Researcher: A histidine on one of the target's helices sits in the middle of this site, ringed by binder side chains. The target is an HxlR family transcriptional regulator from Gammaproteobacteria, and the design is a 73-residue minibinder.

Target sequence: MKWNEVDRLPCSVARAQAVVGDRWTMLILRSAFLRVRRFEDFQKQIGLTRHRLADRLSRLVAQGVLEKQAYQDRPPRYEYRLTEKGMELYPVLMALVAWGDKWADEGDGPPLLFKHQRCNHEFHAVLSCSHCGEAVKPREVTPLIGPGLRAQAQKIQAQGRRSRRKAS

Starting binder: MNIFEKYDFTDEELDRLDEIYEAAGGNAELLYDRIADFLYDEKGVKSISKEELREDYKRDAKEPFPDDPIFFQ

Co-folded model of the target and the binder:
């Protein structure tokens, strides 16, 4: 398999972008991690129009990233809360914050600071190796073909065998 | 199931929904009529009649939705 053929195959970034690739979705998630839960409060913080926000919240619920929880029955009123699946987007959000604070600072410094409760220090996100715990730098990574790409290559090969057999 | 779960809207279509909502001015029956027209004529939802679209939207507008007086009264 040539590397120039990989673009037509499964991509983990493309899969994640189906969930968070909209420019407003990560801002909605930022607000949710800051304990914003009600529609009106999301709208105030983000400034998105009503139906644009409603559409994105509905999609995040359908994708299992948020869940709607009734807090009043009459009339029914809802909060949006992060699920376990949604909580696992926290490292993605904090990586964006770290990059934004470093490279997109408008001269006044970070808008928010974050304190790690266990060590009581201000922190920023770092990418660490799951095996040894050390920081991971992009030039220290060798990409390998994973089982997902091997499976897709096998499907393409099986289709080619069937096509050659029919032609013969 | 609300309209955002049923249909995939572009941002331009979502902006049209905001315009229809504003123009209805709190008149729920006018809103239902205009939403049905939008779905049928502009969005191109032709699998059911405008009247069926209207009744589906009216029923779905009673589903839990953000505290917006025009959608819930």
């Amino acid at each position: 398999m040539k590397w120039n053929e990989v673009d037509r195959l499964p991509c983990s970034v493309a899969r994640a972008q189906a969930v968070v690739g909209d420019r407003w979705t990560m801002l909605i998630l930022r607000s949710a991690f800051l304990r914003v839960r009600r529609f009106e409060d999301f709208q105030k913080q983000i400034g998105l129009t009503r139906h644009r926000l409603a559409d994105r919240l509905s999609r995040l619920v359908a994708q299992g990233v948020l869940e709607k929880q009734a807090y009043q029955d009459r009339p029914p009123r809802y909060e949006y809360r992060l699920t376990e699946k949604g909580m696992e987007l926290y490292p993605v959000l904090m990586a964006l914050v770290a990059w934004g604070d470093k490279w997109a600072d408008e001269g006044d410094g970070p808008p928010l600071l974050f304190k790690h409760q266990r060590c009581n220090h201000e922190f920023h996100a770092v990418l660490s190796c799951s095996h040894c715990g050390e920081a991971v730098k992009p030039r220290e990574v060798t990409p390998l073909i994973g089982p997902g790409l091997r499976a897709q290559a096998q499907k393409i090969q099986a289709q080619g065998r069937r096509s050659r057999r029919k032609a013969s | 199931m609300n309209i955002f779960e049923k249909y995939d809207f572009t941002d331009e279509e979502l902006d049209r929904l905001d315009e229809i909502y504003e123009a209805a001015g709190g008149n729920a029956e006018l809103l239902y009529d205009r939403i049905a027209d939008f779905l049928y004529d502009e969005k191109g939802v032709k699998s059911i009649s405008k009247e069926e679209l209207r009744e589906d939207y009216k029923r779905d507008a009673k589903e839990p939705f953000p505290d917006d007086p025009i959608f819930f009264q």

Modeller: That is the target's His51. All structures and outcomes here come from computation, not from measurement. Each variant is compared with the template, the best design so far, and replaces it only if predicted to bind better.

Researcher: Does p.Leu14Tyr bind more tightly or more loosely than the template?

Modeller: Far more loosely, by prediction. Leu14, in the binder's first helix, rests against the target's His51, Arg52 and Asp55. Tyrosine leaves no reliable bound arrangement, perhaps because its ring is too big for that space.

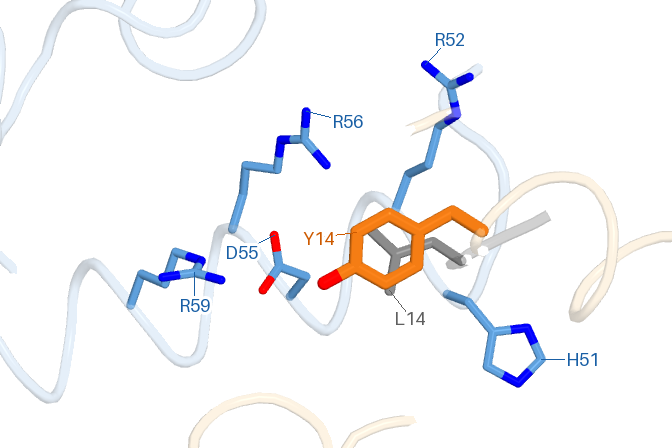
The p.Leu14Tyr edit, with the old side chain gray, the new one orange, and target His51, Arg52, Asp55, Arg56 and Arg59 blue. Only one of the repeated predictions is pictured each time, with dashes for its possible hydrogen bonds; the description keeps to bonds found in a majority of the models.

Researcher: True or false: p.Asp11Met binds less tightly.

Modeller: True, with a large predicted loss. The binder's Asp11, also in the first helix, forms salt bridges with target Arg52 and Arg56. Methionine has no charge to offer them, which probably explains why the binder's placement becomes uncertain.

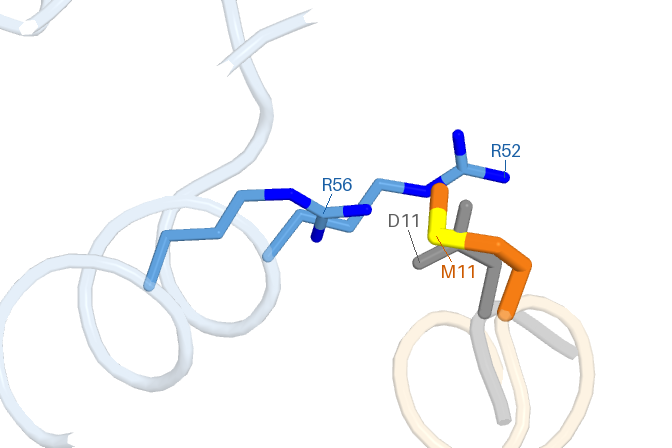
The p.Asp11Met variant laid onto the template's pose, beside target Arg52 and Arg56.

Researcher: Is p.Phe4Gln likely to make the binder stickier?

Modeller: No, it is predicted to be much less sticky. Phe4, in the binder's opening loop, lies across target His51, Ala54, Asp55 and Ser58. No convincing complex emerges with glutamine, suggesting that this helical surface needs nonpolar cover.

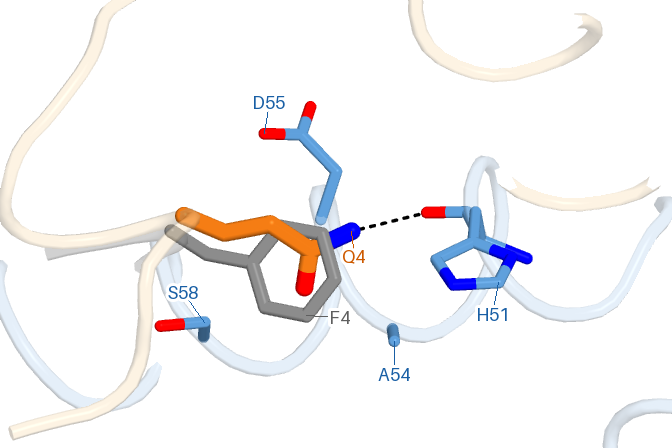
The p.Phe4Gln edit with target His51, Ala54, Asp55 and Ser58.

Researcher: Keep or toss p.Asp18Gly?

Modeller: Toss; predicted binding worsens sharply. From the first helix, the binder's Asp18 hydrogen bonds to target Thr49 and to both the side chain and backbone of His51. Glycine cannot make those bonds and may also loosen the helix. The variant has no dependable docking position.

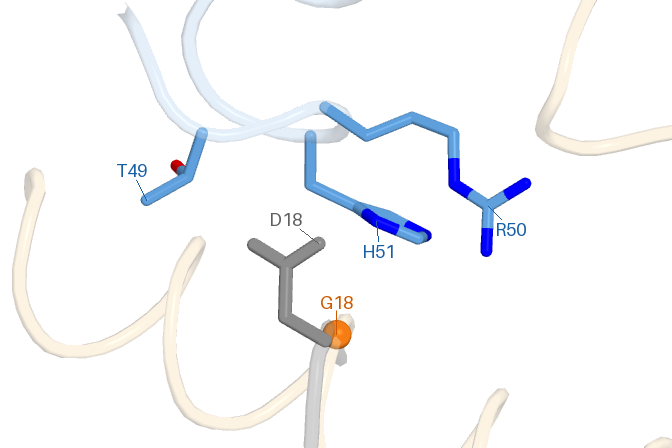
The p.Asp18Gly edit with target Thr49, Arg50 and His51.

Researcher: What's the binding outcome of p.Phe9Ile?

Modeller: A large computed reduction. The binder's loop residue Phe9 only grazes target Arg59, yet isoleucine leaves the binding mode unresolved. The contacts don't explain this; the ring may support the binder's own fold.

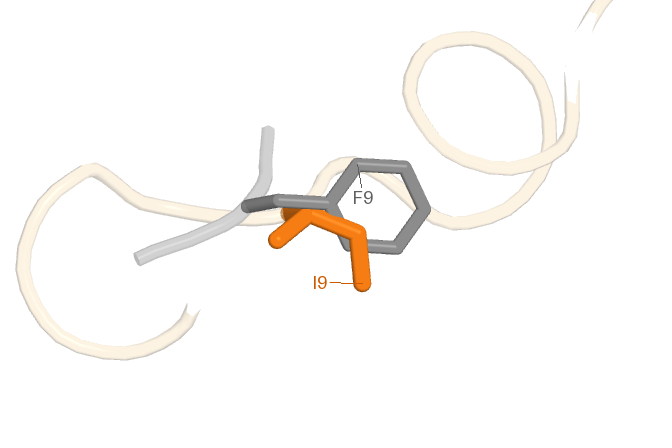
The p.Phe9Ile edit, with no target residue close enough to draw.

Researcher: Is binding tighter or looser with p.Phe4Lys/p.Asp8Asn?

Modeller: Much looser, as modelled. In the template's opening loop, Phe4 covers the target helix and Asp8 pairs with target Arg59. The variant cannot be placed reliably. Losing the ring, the negative charge or both could be responsible.

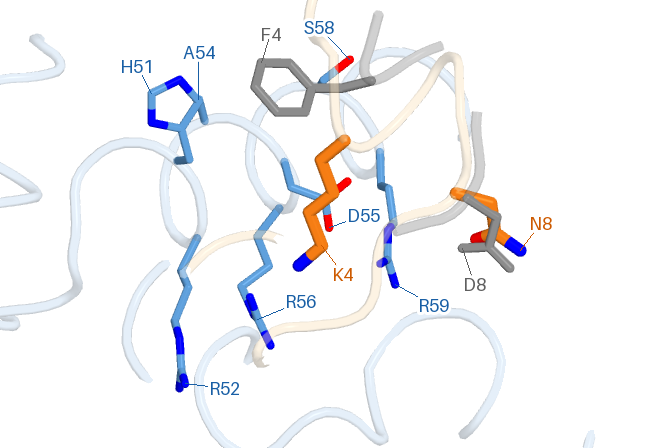
The p.Phe4Lys/p.Asp8Asn variant laid onto the template's pose, near target residues including His51, Asp55, Ser58 and Arg59.

Researcher: True or false: p.Glu5Gln binds less tightly.

Modeller: False; it is predicted to bind more tightly, and becomes the template. The binder's loop residue Glu5 hardly reaches target Ser58, whereas glutamine hydrogen bonds to that residue's backbone and nestles against target Ser58 and Ala62. An amide can donate a hydrogen bond where a carboxylate cannot, which may be the reason.

The binder also shifts. Its Tyr57 gains a hydrogen bond to target His51, its Glu63 a salt bridge to target Lys68, and its Pro64 contact with target Phe39, while its Phe71 leaves His51.

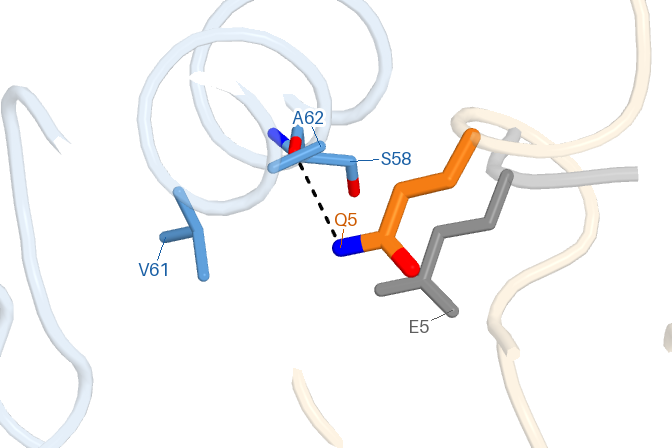
The p.Glu5Gln edit with target Ser58, Val61 and Ala62.

Researcher: Is p.Phe4Thr likely to be stickier?

Modeller: No, less sticky by prediction. Of the target patch that Phe4 covers, threonine touches only Asp55. The binder moves: its Gln5 loses the target Ser58 backbone bond and Ala62 contact, and its Asp18 trades a bond to target Thr49 for one to the Arg50 backbone. Threonine seems too small to hold the loop in place.

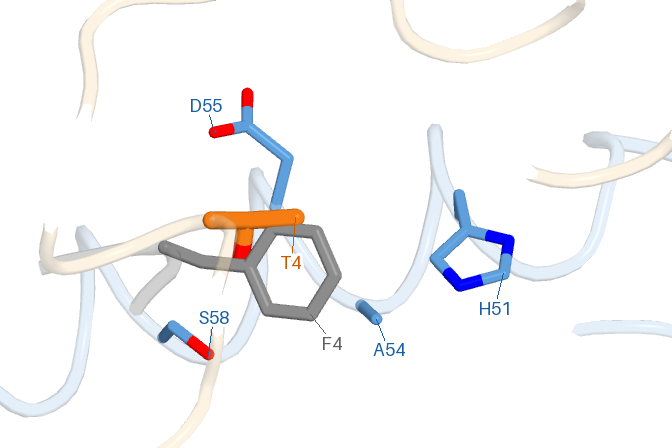
The p.Phe4Thr edit with target His51, Ala54, Asp55 and Ser58.

Researcher: Keep or toss p.Gln5Phe?

Modeller: Toss; modelled binding is far worse. Phenylalanine still touches target Ser58 but lacks glutamine's backbone bond and Ala62 contact. The pose changes, and binder Tyr21, Tyr57 and Glu63 lose their polar links to target Arg50, His51 and Lys68, respectively. This again suggests that position 5 needs a hydrogen bond donor.

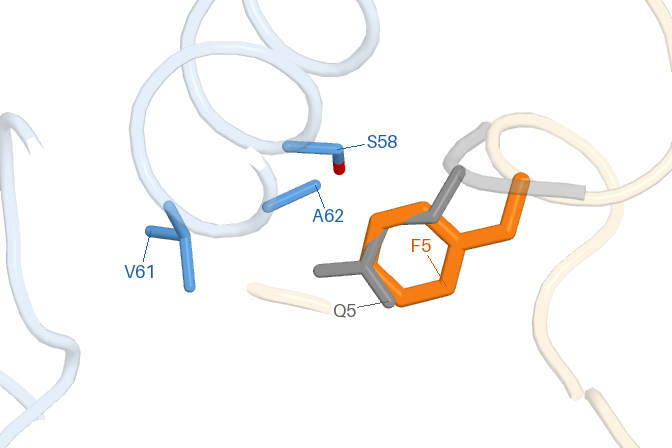
The p.Gln5Phe edit with target Ser58, Val61 and Ala62.

Researcher: What's the outcome of p.Leu14Asn/p.Asp15Trp?

Modeller: A steep drop in predicted binding, with no trustworthy complex. These first-helix edits remove both the leucine lying against target His51, Arg52 and Asp55 and the aspartate paired with Arg52. Either loss could matter, and this variant cannot separate them.

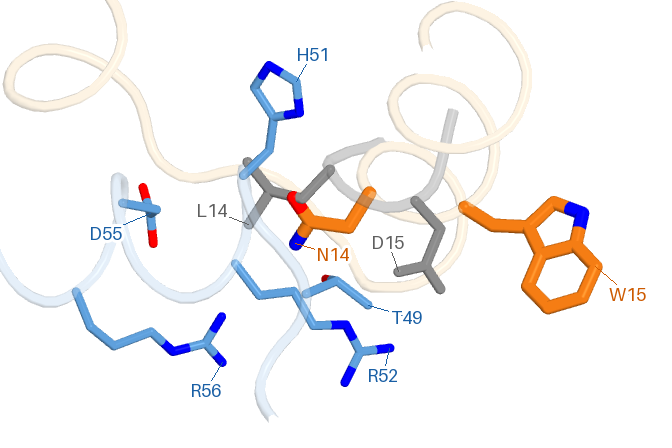
The p.Leu14Asn/p.Asp15Trp variant laid onto the template's pose, with target Thr49, His51, Arg52, Asp55 and Arg56.

Researcher: Does p.Asp18Gln bind more tightly or more loosely?

Modeller: Far more loosely, in the prediction. Aspartate bonds to target Thr49 and His51, but glutamine, although polar, yields no settled pose. Taken with the glycine result, this suggests a need for a short, charged hydrogen bond acceptor.

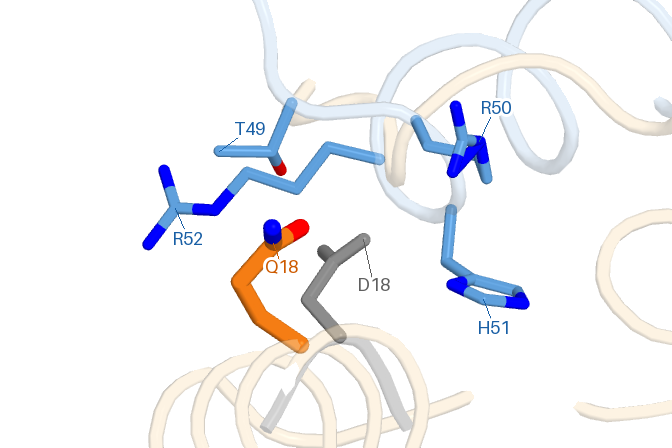
The p.Asp18Gln variant laid onto the template's pose, with target Thr49, Arg50, His51 and Arg52.

Researcher: True or false: p.Leu17Lys binds less tightly.

Modeller: True; expected binding is much weaker. Leu17, in the binder's first helix, presses on target His51, and with lysine the docking becomes doubtful. A positive charge probably makes a poor replacement for nonpolar packing so near target Arg50 and Arg52.

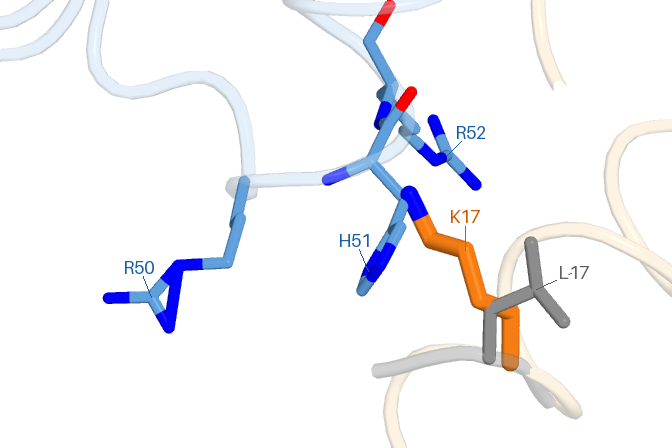
The p.Leu17Lys variant laid onto the template's pose, with target Arg50, His51 and Arg52.

Researcher: Is p.Ile48Ala/p.Phe71Tyr likely to be stickier?

Modeller: Yes, it is predicted to be stickier, so both edits join the template. Neither binder loop position has a lasting target contact before or after. Elsewhere, binder Asp18 gains a hydrogen bond to the backbone of target Arg50, while binder Tyr21 loses its bond to that arginine. The contacts give no clear explanation, and neither edit can be credited alone.

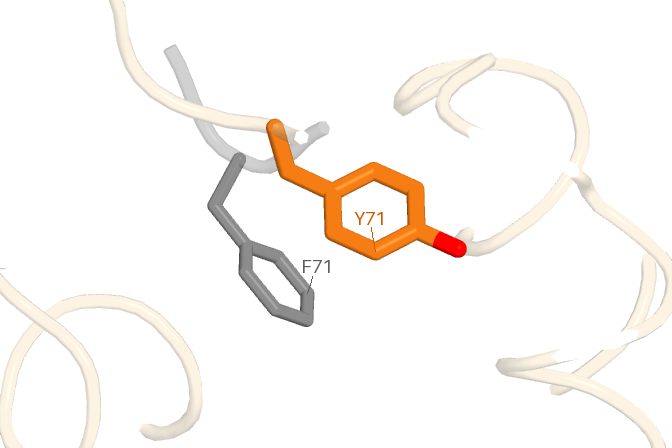
The p.Phe71Tyr edit, with no target residue near enough to draw.

Researcher: Keep or toss p.Asp18Tyr?

Modeller: Toss; computed binding falls sharply. Binder Asp18 now bonds to target Thr49, His51 and the Arg50 backbone, and tyrosine gives no credible bound structure. Like glycine and glutamine, it presumably cannot reproduce that compact network.

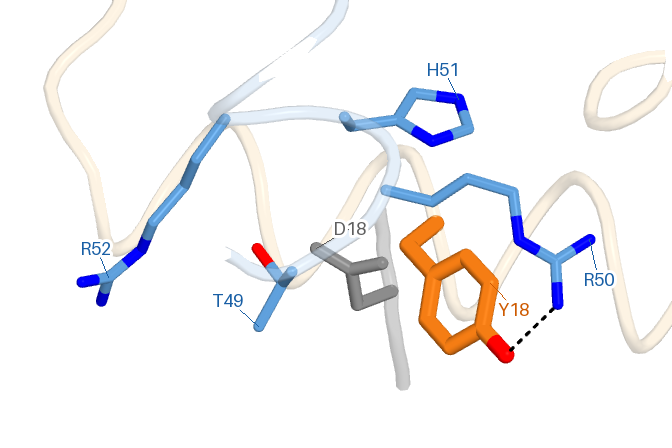
The p.Asp18Tyr edit with target Thr49, Arg50, His51 and Arg52.

Researcher: What does p.Tyr57His do to binding?

Modeller: It brings a large predicted reduction. Tyr57, in the binder's third helix, both touches and hydrogen bonds to target His51. With histidine the binder's position is unclear, possibly because the shorter side chain cannot span the gap.

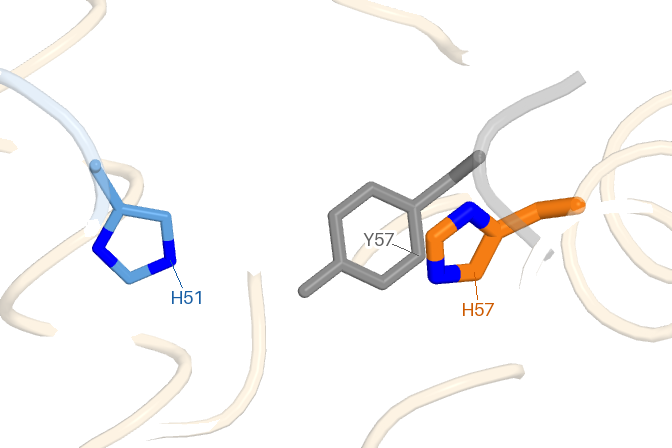
The p.Tyr57His edit with target His51.

Researcher: Tighter or looser with p.Phe4Ile?

Modeller: Looser, as modelled. Isoleucine keeps contact with target His51, Ala54 and Asp55 but misses Ser58. Binder Asn2 and Gln5 lose their hydrogen bonds to that serine, and Gln5 leaves target Ala62. Being nonpolar is apparently not enough; the ring's breadth seems to matter too.

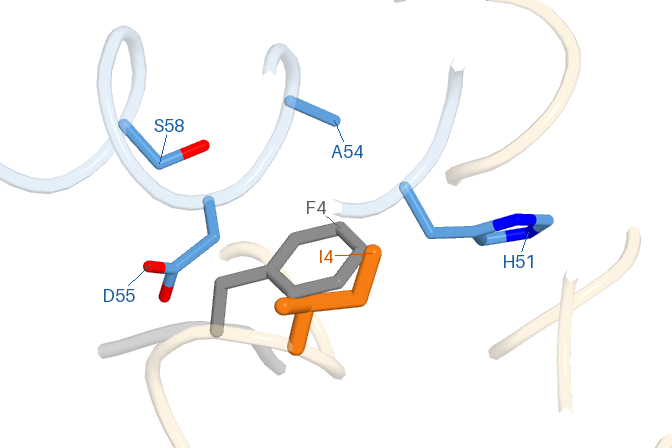
The p.Phe4Ile edit with target His51, Ala54, Asp55 and Ser58.

Researcher: True or false: p.Pro64Ile binds less tightly.

Modeller: False; it is predicted to bind far more tightly, and the edit is kept. At this position in the binder's third helix, proline and isoleucine both meet target Phe39 and Ala54. Around them, binder Phe65 gains contact with target Ala54, binder Pro66 reaches target Arg77, and binder Tyr21 recovers its hydrogen bond to target Arg50.

In exchange, binder Phe4 and Tyr21 stop touching target Ser58 and His51, respectively, and binder Asp18 loses its Arg50 backbone bond. Isoleucine may fill the nonpolar patch better, or removing proline's constraint may let the following loop settle.

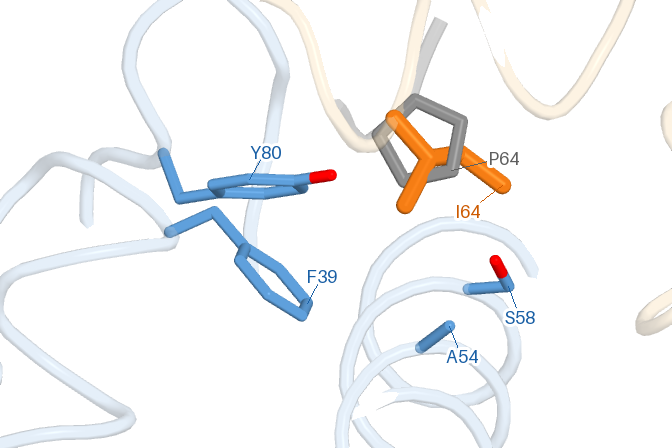
The p.Pro64Ile edit with target Phe39, Ala54, Ser58 and Tyr80.

Researcher: Which design is best overall?

Modeller: The one carrying p.Glu5Gln/p.Ile48Ala/p.Pro64Ile/p.Phe71Tyr. It has a confidently modelled interface and is predicted to bind far better than the start.

Its sequence: MNIFQKYDFTDEELDRLDEIYEAAGGNAELLYDRIADFLYDEKGVKSASKEELREDYKRDAKEIFPDDPIYFQ

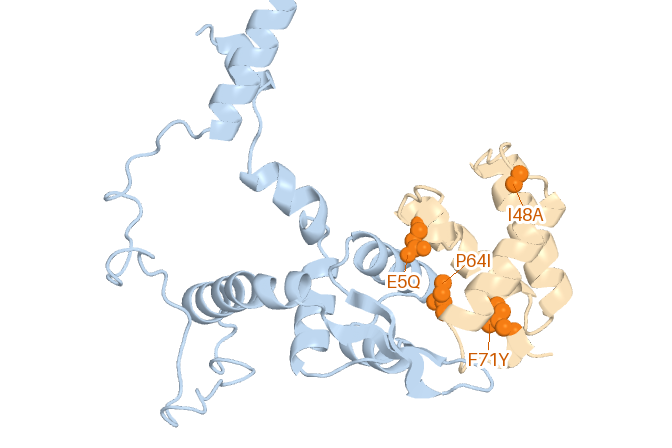
The whole final complex, with the target pale blue, the binder pale orange, and side chains that differ from the start as orange spheres.

Researcher: What does this target want from a binder?

Modeller: The predictions favor surrounding target His51 with the binder's broad Phe4 ring, aliphatic Leu14 and Leu17, short acidic Asp18 and hydrogen-bonding Tyr57. They also favor acids facing the target's basic residues, most clearly binder Asp11 against Arg52 and Arg56. Binder Asp8, Asp15, Glu63, Asp67 and Asp68 make salt bridges too, though no variant isolates them. At the edges, they favor an amide at binder position 5 for the target's Ser58 backbone, and a branched nonpolar side chain at 64 against target Phe39 and Ala54.

They argue against smaller or polar replacements for binder Phe4, aromatic rings at 5, 14 or 18, a positive charge at 17, and removing the acid at 11 or 18. Even the binder's Phe9, which scarcely meets the target, is predicted to be costly to swap for isoleucine.